A tryptophan sits on one strand of the binding site of our target, a bacterial PhnB-like domain-containing protein. The site also takes in several loops and a helical stretch that mixes hydrophobic and polar side chains.

Target sequence: MTNQIYPCLWFNGQAQAAATFYCSIFKNSKITADNQMVVTFELNGKKFMGLNAGPQFKFNEAVSFVVDCETQEEIDYYWEKLTANGGSDGQCGWLKDQFGVSWQIVPTILPKLLSDPAKAQKVIQVYMQMKKFDIEKLANA

Our starting design is a helical minibinder of 69 residues: SLDVVDAHFEELAALHLANLKPEHRERVREQFEAIRAEVRAQAGKKSEQELLLDLGEGMFAVFSRFFNQ

The predicted pose of the binder on its target:
């Protein structure tokens, strides 16, 4: 299929390390090509490209990758792995990994909870206190 | 009913805006109103529950980004 769209991530020399890092985290993942300047890899079957193009650009929150999680075990796993080795916690499910890439680890129940007028206000008050989401606390707010 | 959607919007907006830094409130309010307008435009094409889901999801996405600024 032509006309595929996929992310190209700009690195200052760390593209291979980043691809290896992400592939160690996502089960359905692999590196598909590597030539020092460019690494191509798949995360959960989706194509990504890493480009070693120098120090000109840095990642910021304008782009983030969302991981929808059904269970607390999934949230805990991705949070721990993606923040490892120098990443940082953000609020409301946001984090930055060691390369400065922004991620959101979000439970699939959250939109449903926010759509319920009887629950939404309490849910919002609870998640404003969270970095990593806690499904039980959201559901029981 | 659009009355339910508007009432839900007002509750979500008030709580979210009160918890943002003052410098973000006007921009976020504008984005929230744009979300409400888009959700209301889907009335008759989507169920009330779908409209409420879209509203909550969109407002969370905007809020969480600015809350991290």
């Amino acid at each position: 299929m032509t006309n595929q769209i996929y992310p190209c991530l700009w690195f200052n020399g760390q593209a291979q390390a980043a691809a290896t890092f992400y592939c160690s985290i996502f089960k359905n993942s692999k590196i598909t090509a590597d030539n020092q300047m460019v690494v191509t890899f798949e995360l959960n079957g989706k194509k990504f490209m890493g480009l070693n193009a120098g120090p000109q650009f840095k990642f910021n929150e304008a782009v983030s990758f969302v991981v929808d999680c059904e269970t607390q075990e999934e949230i805990d796993y991705y949070w721990e792995k993606l923040t490892a080795n120098g990443g940082s916690d953000g609020q409301c499910g946001w984090l930055k990994d060691q390369f400065g890439v922004s991620w959101q680890i979000v439970p699939t129940i959250l939109p449903k909870l926010l759509s319920d007028p009887a629950k939404a206000q309490k849910v919002i008050q609870v998640y404003m206190q969270m970095k990593k989401f806690d499904i039980e606390k959201l559901a029981n707010a | 009913s659009l009355d339910v959607v508007d009432a839900h919007f007002e509750e979500l907006a008030a709580l979210h805006l009160a918890n943002l830094k003052p410098e973000h409130r006007e921009r976020v309010r504008e984005q929230f109103e744009a979300i409400r307008a888009e959700v209301r435009a889907q009335a008759g094409k989507k169920s009330e529950q779908e409209l409420l889901l879209d509203l909550g999801e969109g407002m969370f996405a905007v809020f969480s980004r600015f809350f991290n600024q």

The binder's first helix lies along the target from L114 to M128, while its third helix reaches from the target's S115 across to that tryptophan, W94. All structures and binding changes here come from a model's predictions, and none is measured. Each step makes one mutation in the baseline, meaning the best design so far.

## Step 1: L53E

Q: Is the binder improved by L53E, in its third helix?

A: It appears so; predicted binding improves, and E53 joins the baseline. Like leucine, glutamate rests against the target's P111, K112 and S115, but its negative charge plausibly suits K112 better. Nearby, the binder's E57 gains contact with the target's P111, while the binder's F60 parts from the target's L114.

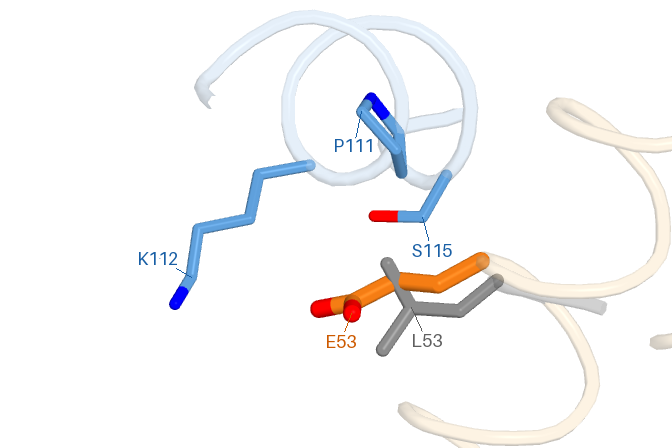
L53E is shown with the old side chain in gray, the new one in orange and the target's P111, K112 and S115 in blue. Here and below, any dashes link polar atoms that lie close in one sampled model; a bond that most other predictions lack is treated as absent in the text.

## Step 2: F60W

Q: Does the F60W variant, also altered in the third helix, bind more tightly than the baseline?

A: No, it is predicted to bind less tightly. Phenylalanine nestles among the target's C92, L110, Y127 and F133. Tryptophan trades C92 for V106 and keeps the rest, so its larger ring may fit this hydrophobic pocket less comfortably. F60 stays.

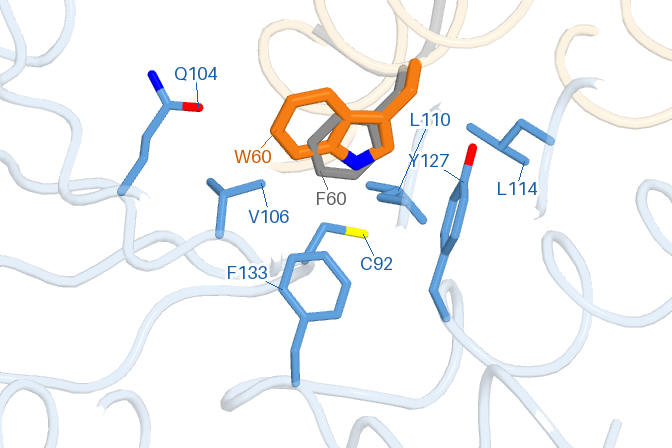
F60W is shown among the target's C92, V106, L110, Y127 and F133.

## Step 3: E11I

Q: Should we expect E11I, in the first helix, to bind worse than the baseline?

A: Yes, the prediction is far worse. Glutamate only grazes the target's P117 and Q121, yet with isoleucine the binder cannot be placed reliably, leaving no new contacts to explain the loss. Perhaps a branched, oily side chain is ill suited to a spot beside Q121.

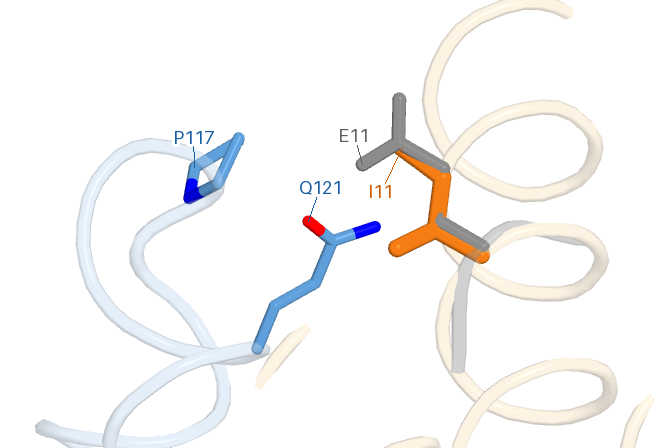
The E11I variant is laid onto the earlier design's pose, beside the target's P117 and Q121.

## Step 4: H8D

Q: Does H8D, in the first helix, improve the binder?

A: It appears not; modelled binding worsens. Histidine hydrogen-bonds to the backbone of the target's L114 and leans on P117, whereas aspartate keeps only P117. The missing bond probably outweighs the contacts gained elsewhere, where the binder's L12, H16 and L52 reach the target's A120, M128 and P117, respectively.

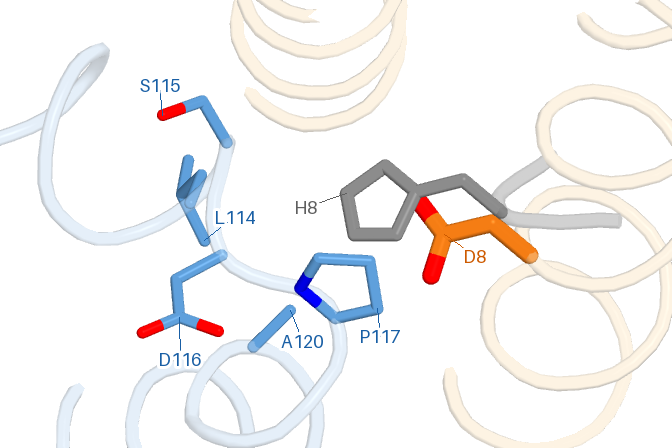
H8D is shown near the target's L114, P117 and A120.

## Step 5: L15T

Q: With L15T in its first helix, does the binder hold the target more tightly than the baseline does?

A: No, about as tightly, by prediction. Leucine spans the target's Q121, I124, Q125 and M128, while the shorter threonine reaches only I124. The binder's L12 also loses the target's I124, and its R65 loses the target's E61. The contacts do not explain why this costs so little. We keep L15.

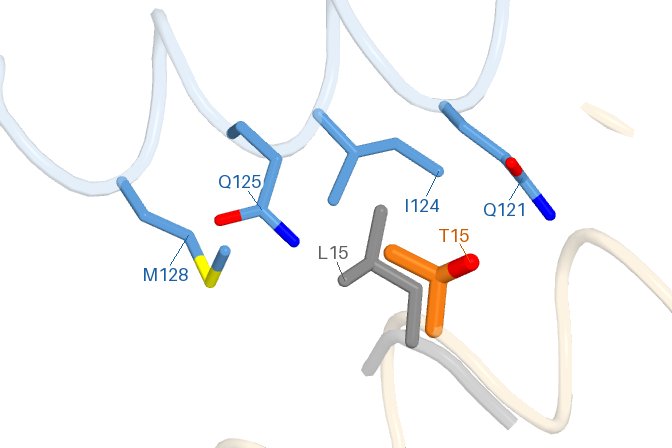
L15T is shown against the target's Q121, I124, Q125 and M128.

## Step 6: F60H

Q: Should the F60H variant bind the target worse than the baseline?

A: Yes, it is expected to bind far worse. Phenylalanine sits among the target's C92, L110, Y127 and F133, but histidine yields no trustworthy arrangement of the complex. Its ring is smaller and more polar, and burying it among such hydrophobic neighbours is likely to be costly.

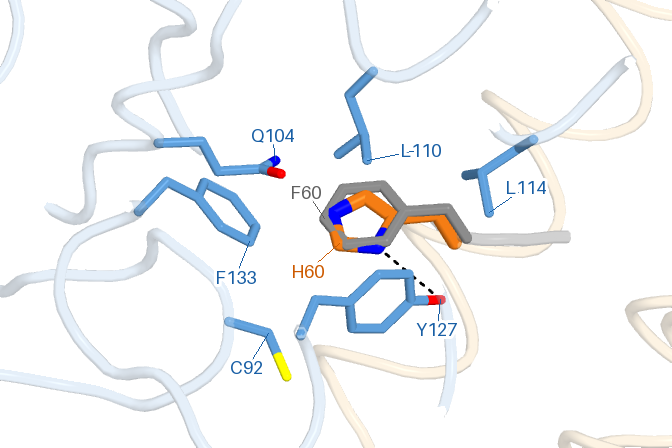
F60H is shown with the target's C92, L110, Y127 and F133.

## Step 7: L52T

Q: Is the binder improved by L52T, in the third helix?

A: It appears not; predicted binding worsens greatly. Leucine lies against the target's S115, and with threonine the binder's position becomes uncertain. So modest a contact hardly accounts for the drop. Threonine favors helices less than leucine does, so the binder's own structure may suffer.

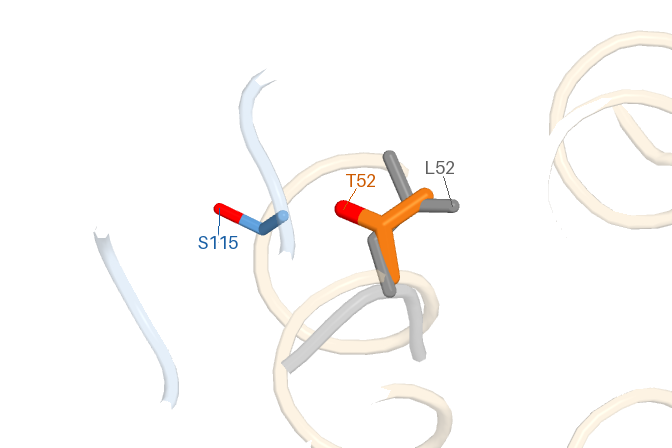
L52T is shown next to the target's S115.

## Step 8: L15V

Q: Does the L15V variant bind more tightly than the baseline?

A: No, its computed binding is about the same, and L15 stays. Like threonine, valine touches the target's I124 and gives up Q121, Q125 and M128. Since polar and nonpolar replacements fare alike, leucine's extra reach seems to add little.

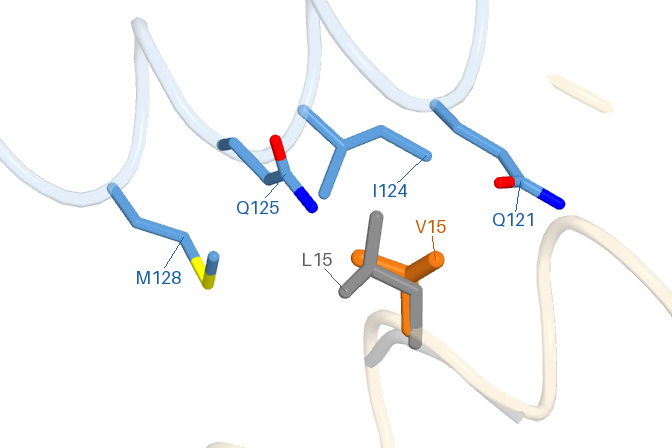
L15V is shown facing the target's Q121, I124, Q125 and M128.

## Step 9: E11S

Q: Would you expect E11S to bind worse than the baseline?

A: No, it is predicted to bind better, and S11 joins E53 in the baseline. Where glutamate merely brushes the target's P117 and Q121, serine hydrogen-bonds to Q121 through both its backbone and its side chain. Taken with E11I, this suggests that the position suits a small polar residue able to pair with the glutamine's amide.

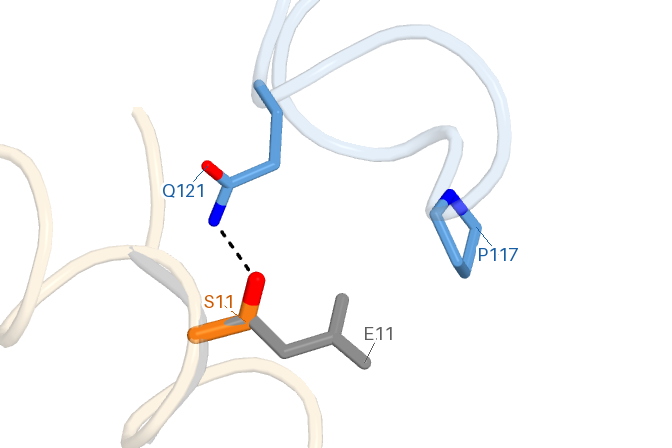
E11S is shown beside the target's P117 and Q121.

## Step 10: E53L

Q: Is the binder improved by E53L, which restores the starting leucine?

A: It appears not; computed binding worsens, so E53 remains. Either residue meets the target's P111, K112 and S115, and leucine brings back the contact between the binder's F60 and the target's L114. The preference for glutamate thus holds with S11 present, again consistent with an attraction to K112.

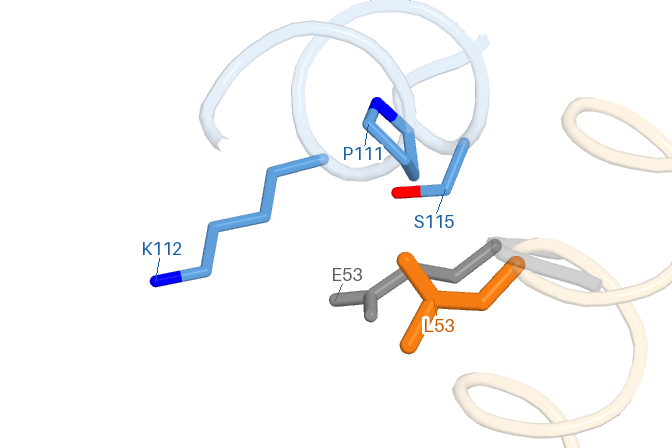
E53L is shown with the target's P111, K112 and S115.

## Step 11: F60A

Q: Does F60A give tighter binding than the baseline?

A: No, predicted binding is far weaker, and no dependable bound structure emerges. Alanine's methyl group presumably leaves empty most of the space that phenylalanine fills between the target's C92, L110, Y127 and F133.

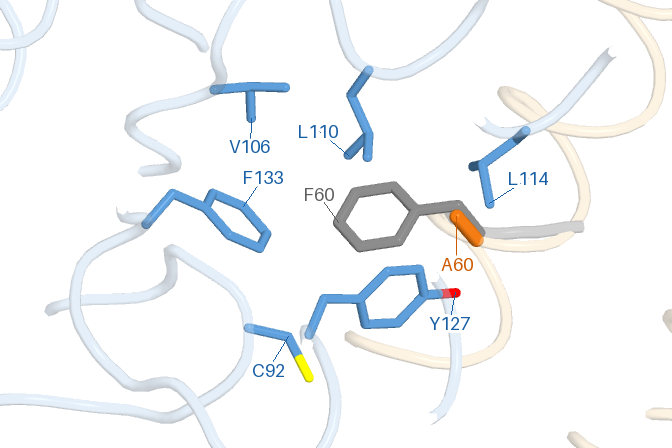
F60A is shown amid the target's C92, L110, Y127 and F133.

## Step 12: F60V

Q: Should the F60V variant bind worse than the baseline?

A: Yes, far worse in the prediction, which cannot settle where the binder sits. Valine is hydrophobic, but it branches close to the backbone and probably cannot match the ring's reach toward the target's C92, L110, Y127 and F133.

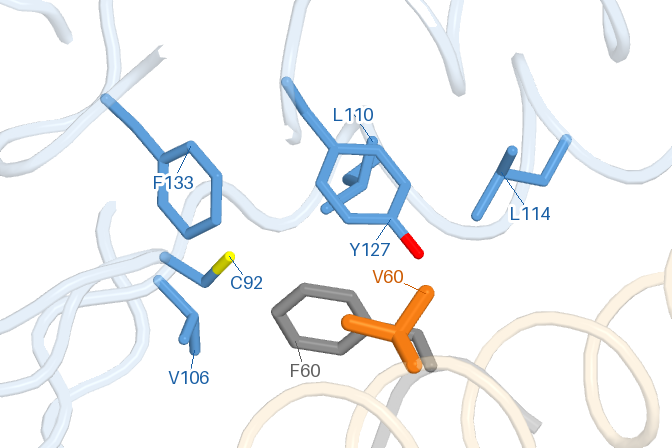
F60V is shown near the target's C92, L110, Y127 and F133.

## Step 13: L12M

Q: Does L12M, in the first helix, improve the binder?

A: It appears so; modelled binding strengthens, and M12 enters the baseline. Leucine contacts the target's I124, and methionine keeps that contact while extending to A120. Its longer, unbranched side chain may follow the surface of the target's helix more closely.

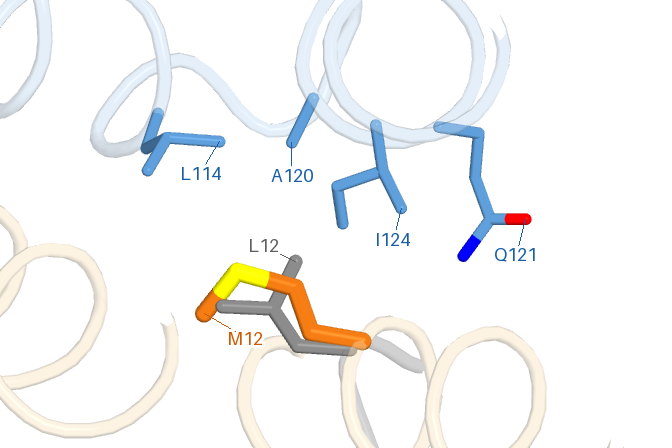
L12M is shown alongside the target's A120 and I124.

## Step 14: Q69R

Q: Does Q69R, in the binder's terminal loop, make it bind more tightly than the baseline?

A: No, less tightly, according to the prediction. Glutamine skims the target's E61, and arginine makes only glancing contact with E61 and W94. The cost may lie next door, where the binder's N68 loses its hydrogen bond to the backbone of the target's Q91, along with its packing against Q91 and W94.

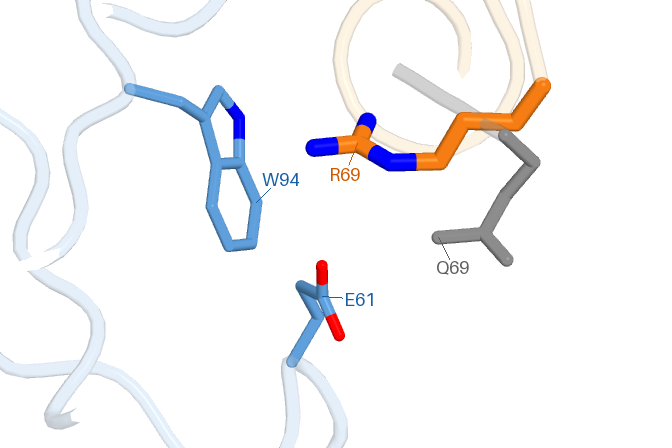
Q69R is shown by the target's E61 and W94.

## Step 15: S64T

Q: Should we expect S64T, in the third helix, to bind worse than the baseline?

A: Yes, its predicted binding is worse. Both residues hydrogen-bond to the target's W94, and threonine also touches C92. However, the binder's F60 loses its own contact with that cysteine, which suggests that the added methyl group disturbs the seating of the ring.

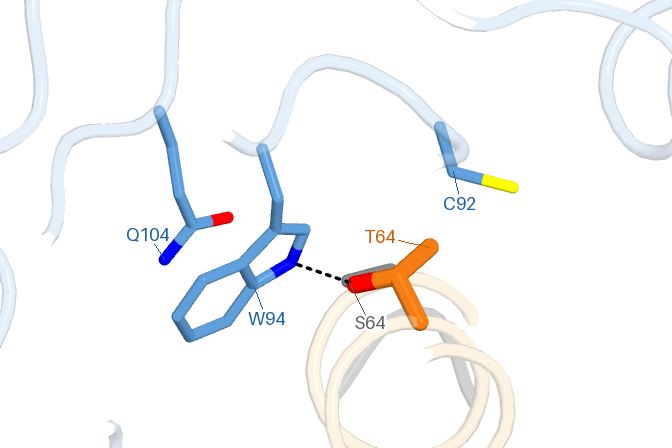
S64T is shown with the target's C92, W94 and Q104.

## Step 16: H16L

Q: Is the binder improved by H16L, in the first helix?

A: It appears not; computed binding falls sharply. Histidine rests on the target's I124 and hydrogen-bonds to Y127. The leucine variant gives no reliable complex to inspect, but its side chain cannot form that bond, a likely reason for the loss.

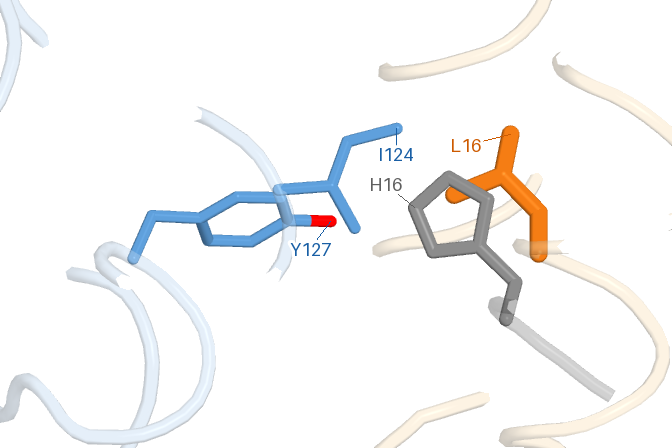
H16L is shown beside the target's I124 and Y127.

## Step 17: H16M

Q: Does the H16M variant bind more tightly than the baseline?

A: No, it is modelled to bind far less tightly. Methionine retains the contact with the target's I124 but lacks the bond to Y127. Elsewhere, the binder's L15 leaves the target's M128, its F60 exchanges the target's C92 for L114, and its R65 loses a hydrogen bond to the backbone of the target's E61. Both mutations of H16 point to its hydrogen bond as an anchor.

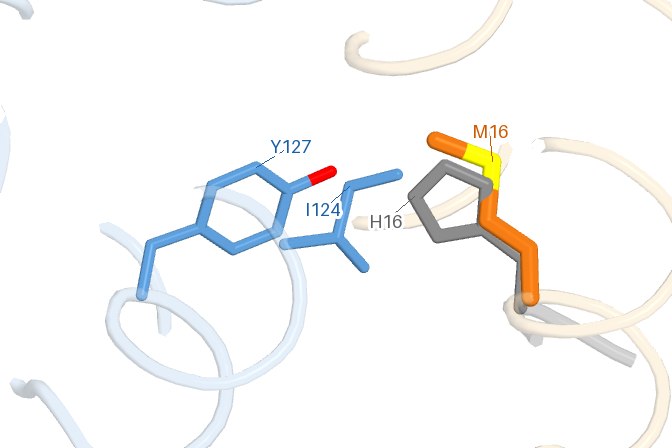
H16M is shown facing the target's I124 and Y127.

## Step 18: F60L

Q: Should the F60L variant bind the target worse than the baseline?

A: Yes, it is expected to bind far worse, so the baseline stands. Phenylalanine now contacts the target's C92, V106, L110, Y127 and F133. Leucine keeps L110 and Y127 and adds L114, but misses the rest. The pocket apparently needs the breadth of a flat ring as well as hydrophobicity.

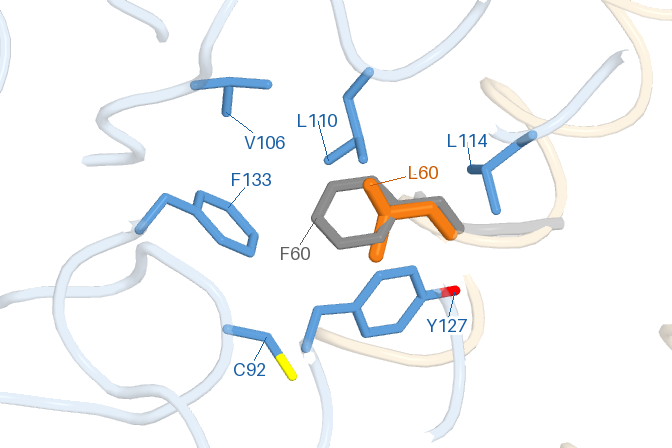
F60L is shown among the target's C92, V106, L110, L114, Y127 and F133.

## What the target wants

The best design of the series carries E11S, L12M and L53E, and is predicted to bind far better than the start: SLDVVDAHFESMAALHLANLKPEHRERVREQFEAIRAEVRAQAGKKSEQELLEDLGEGMFAVFSRFFNQ

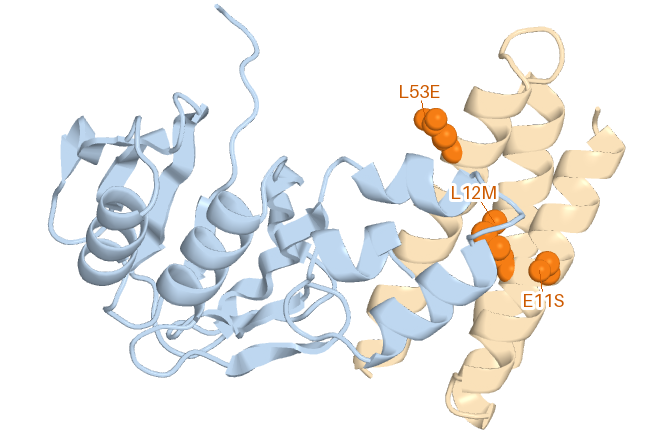
The whole final complex is shown with the target in pale blue, the binder in pale orange and the side chains changed by E11S, L12M and L53E as orange spheres.

The predictions favor a binder anchored by F60 and H16. Phenylalanine suits the pocket formed by the target's C92, V106, L110, Y127 and F133: tryptophan does worse, and every smaller replacement tried does far worse. At binder position 16, they favor histidine, with its hydrogen bond to the target's Y127, over hydrophobic leucine or methionine.

Around these anchors, they favor histidine at binder position 8 to bond with the backbone of the target's L114, a small polar serine at 11 for the target's Q121, a flexible methionine at 12 for its A120 and I124, and an acidic glutamate at 53 beside its K112. The binder's L52 and S64 are best kept, as is Q69, which leaves the neighbouring N68 engaged with the target's Q91 and W94. Position 15 is more forgiving, accepting leucine, valine or threonine about equally.

The predictions argue against aspartate at binder position 8, arginine at 69, and the beta-branched residues tried at 11, 52 and 64. Above all, they warn against shrinking the ring at 60 or giving up the hydrogen bond at 16.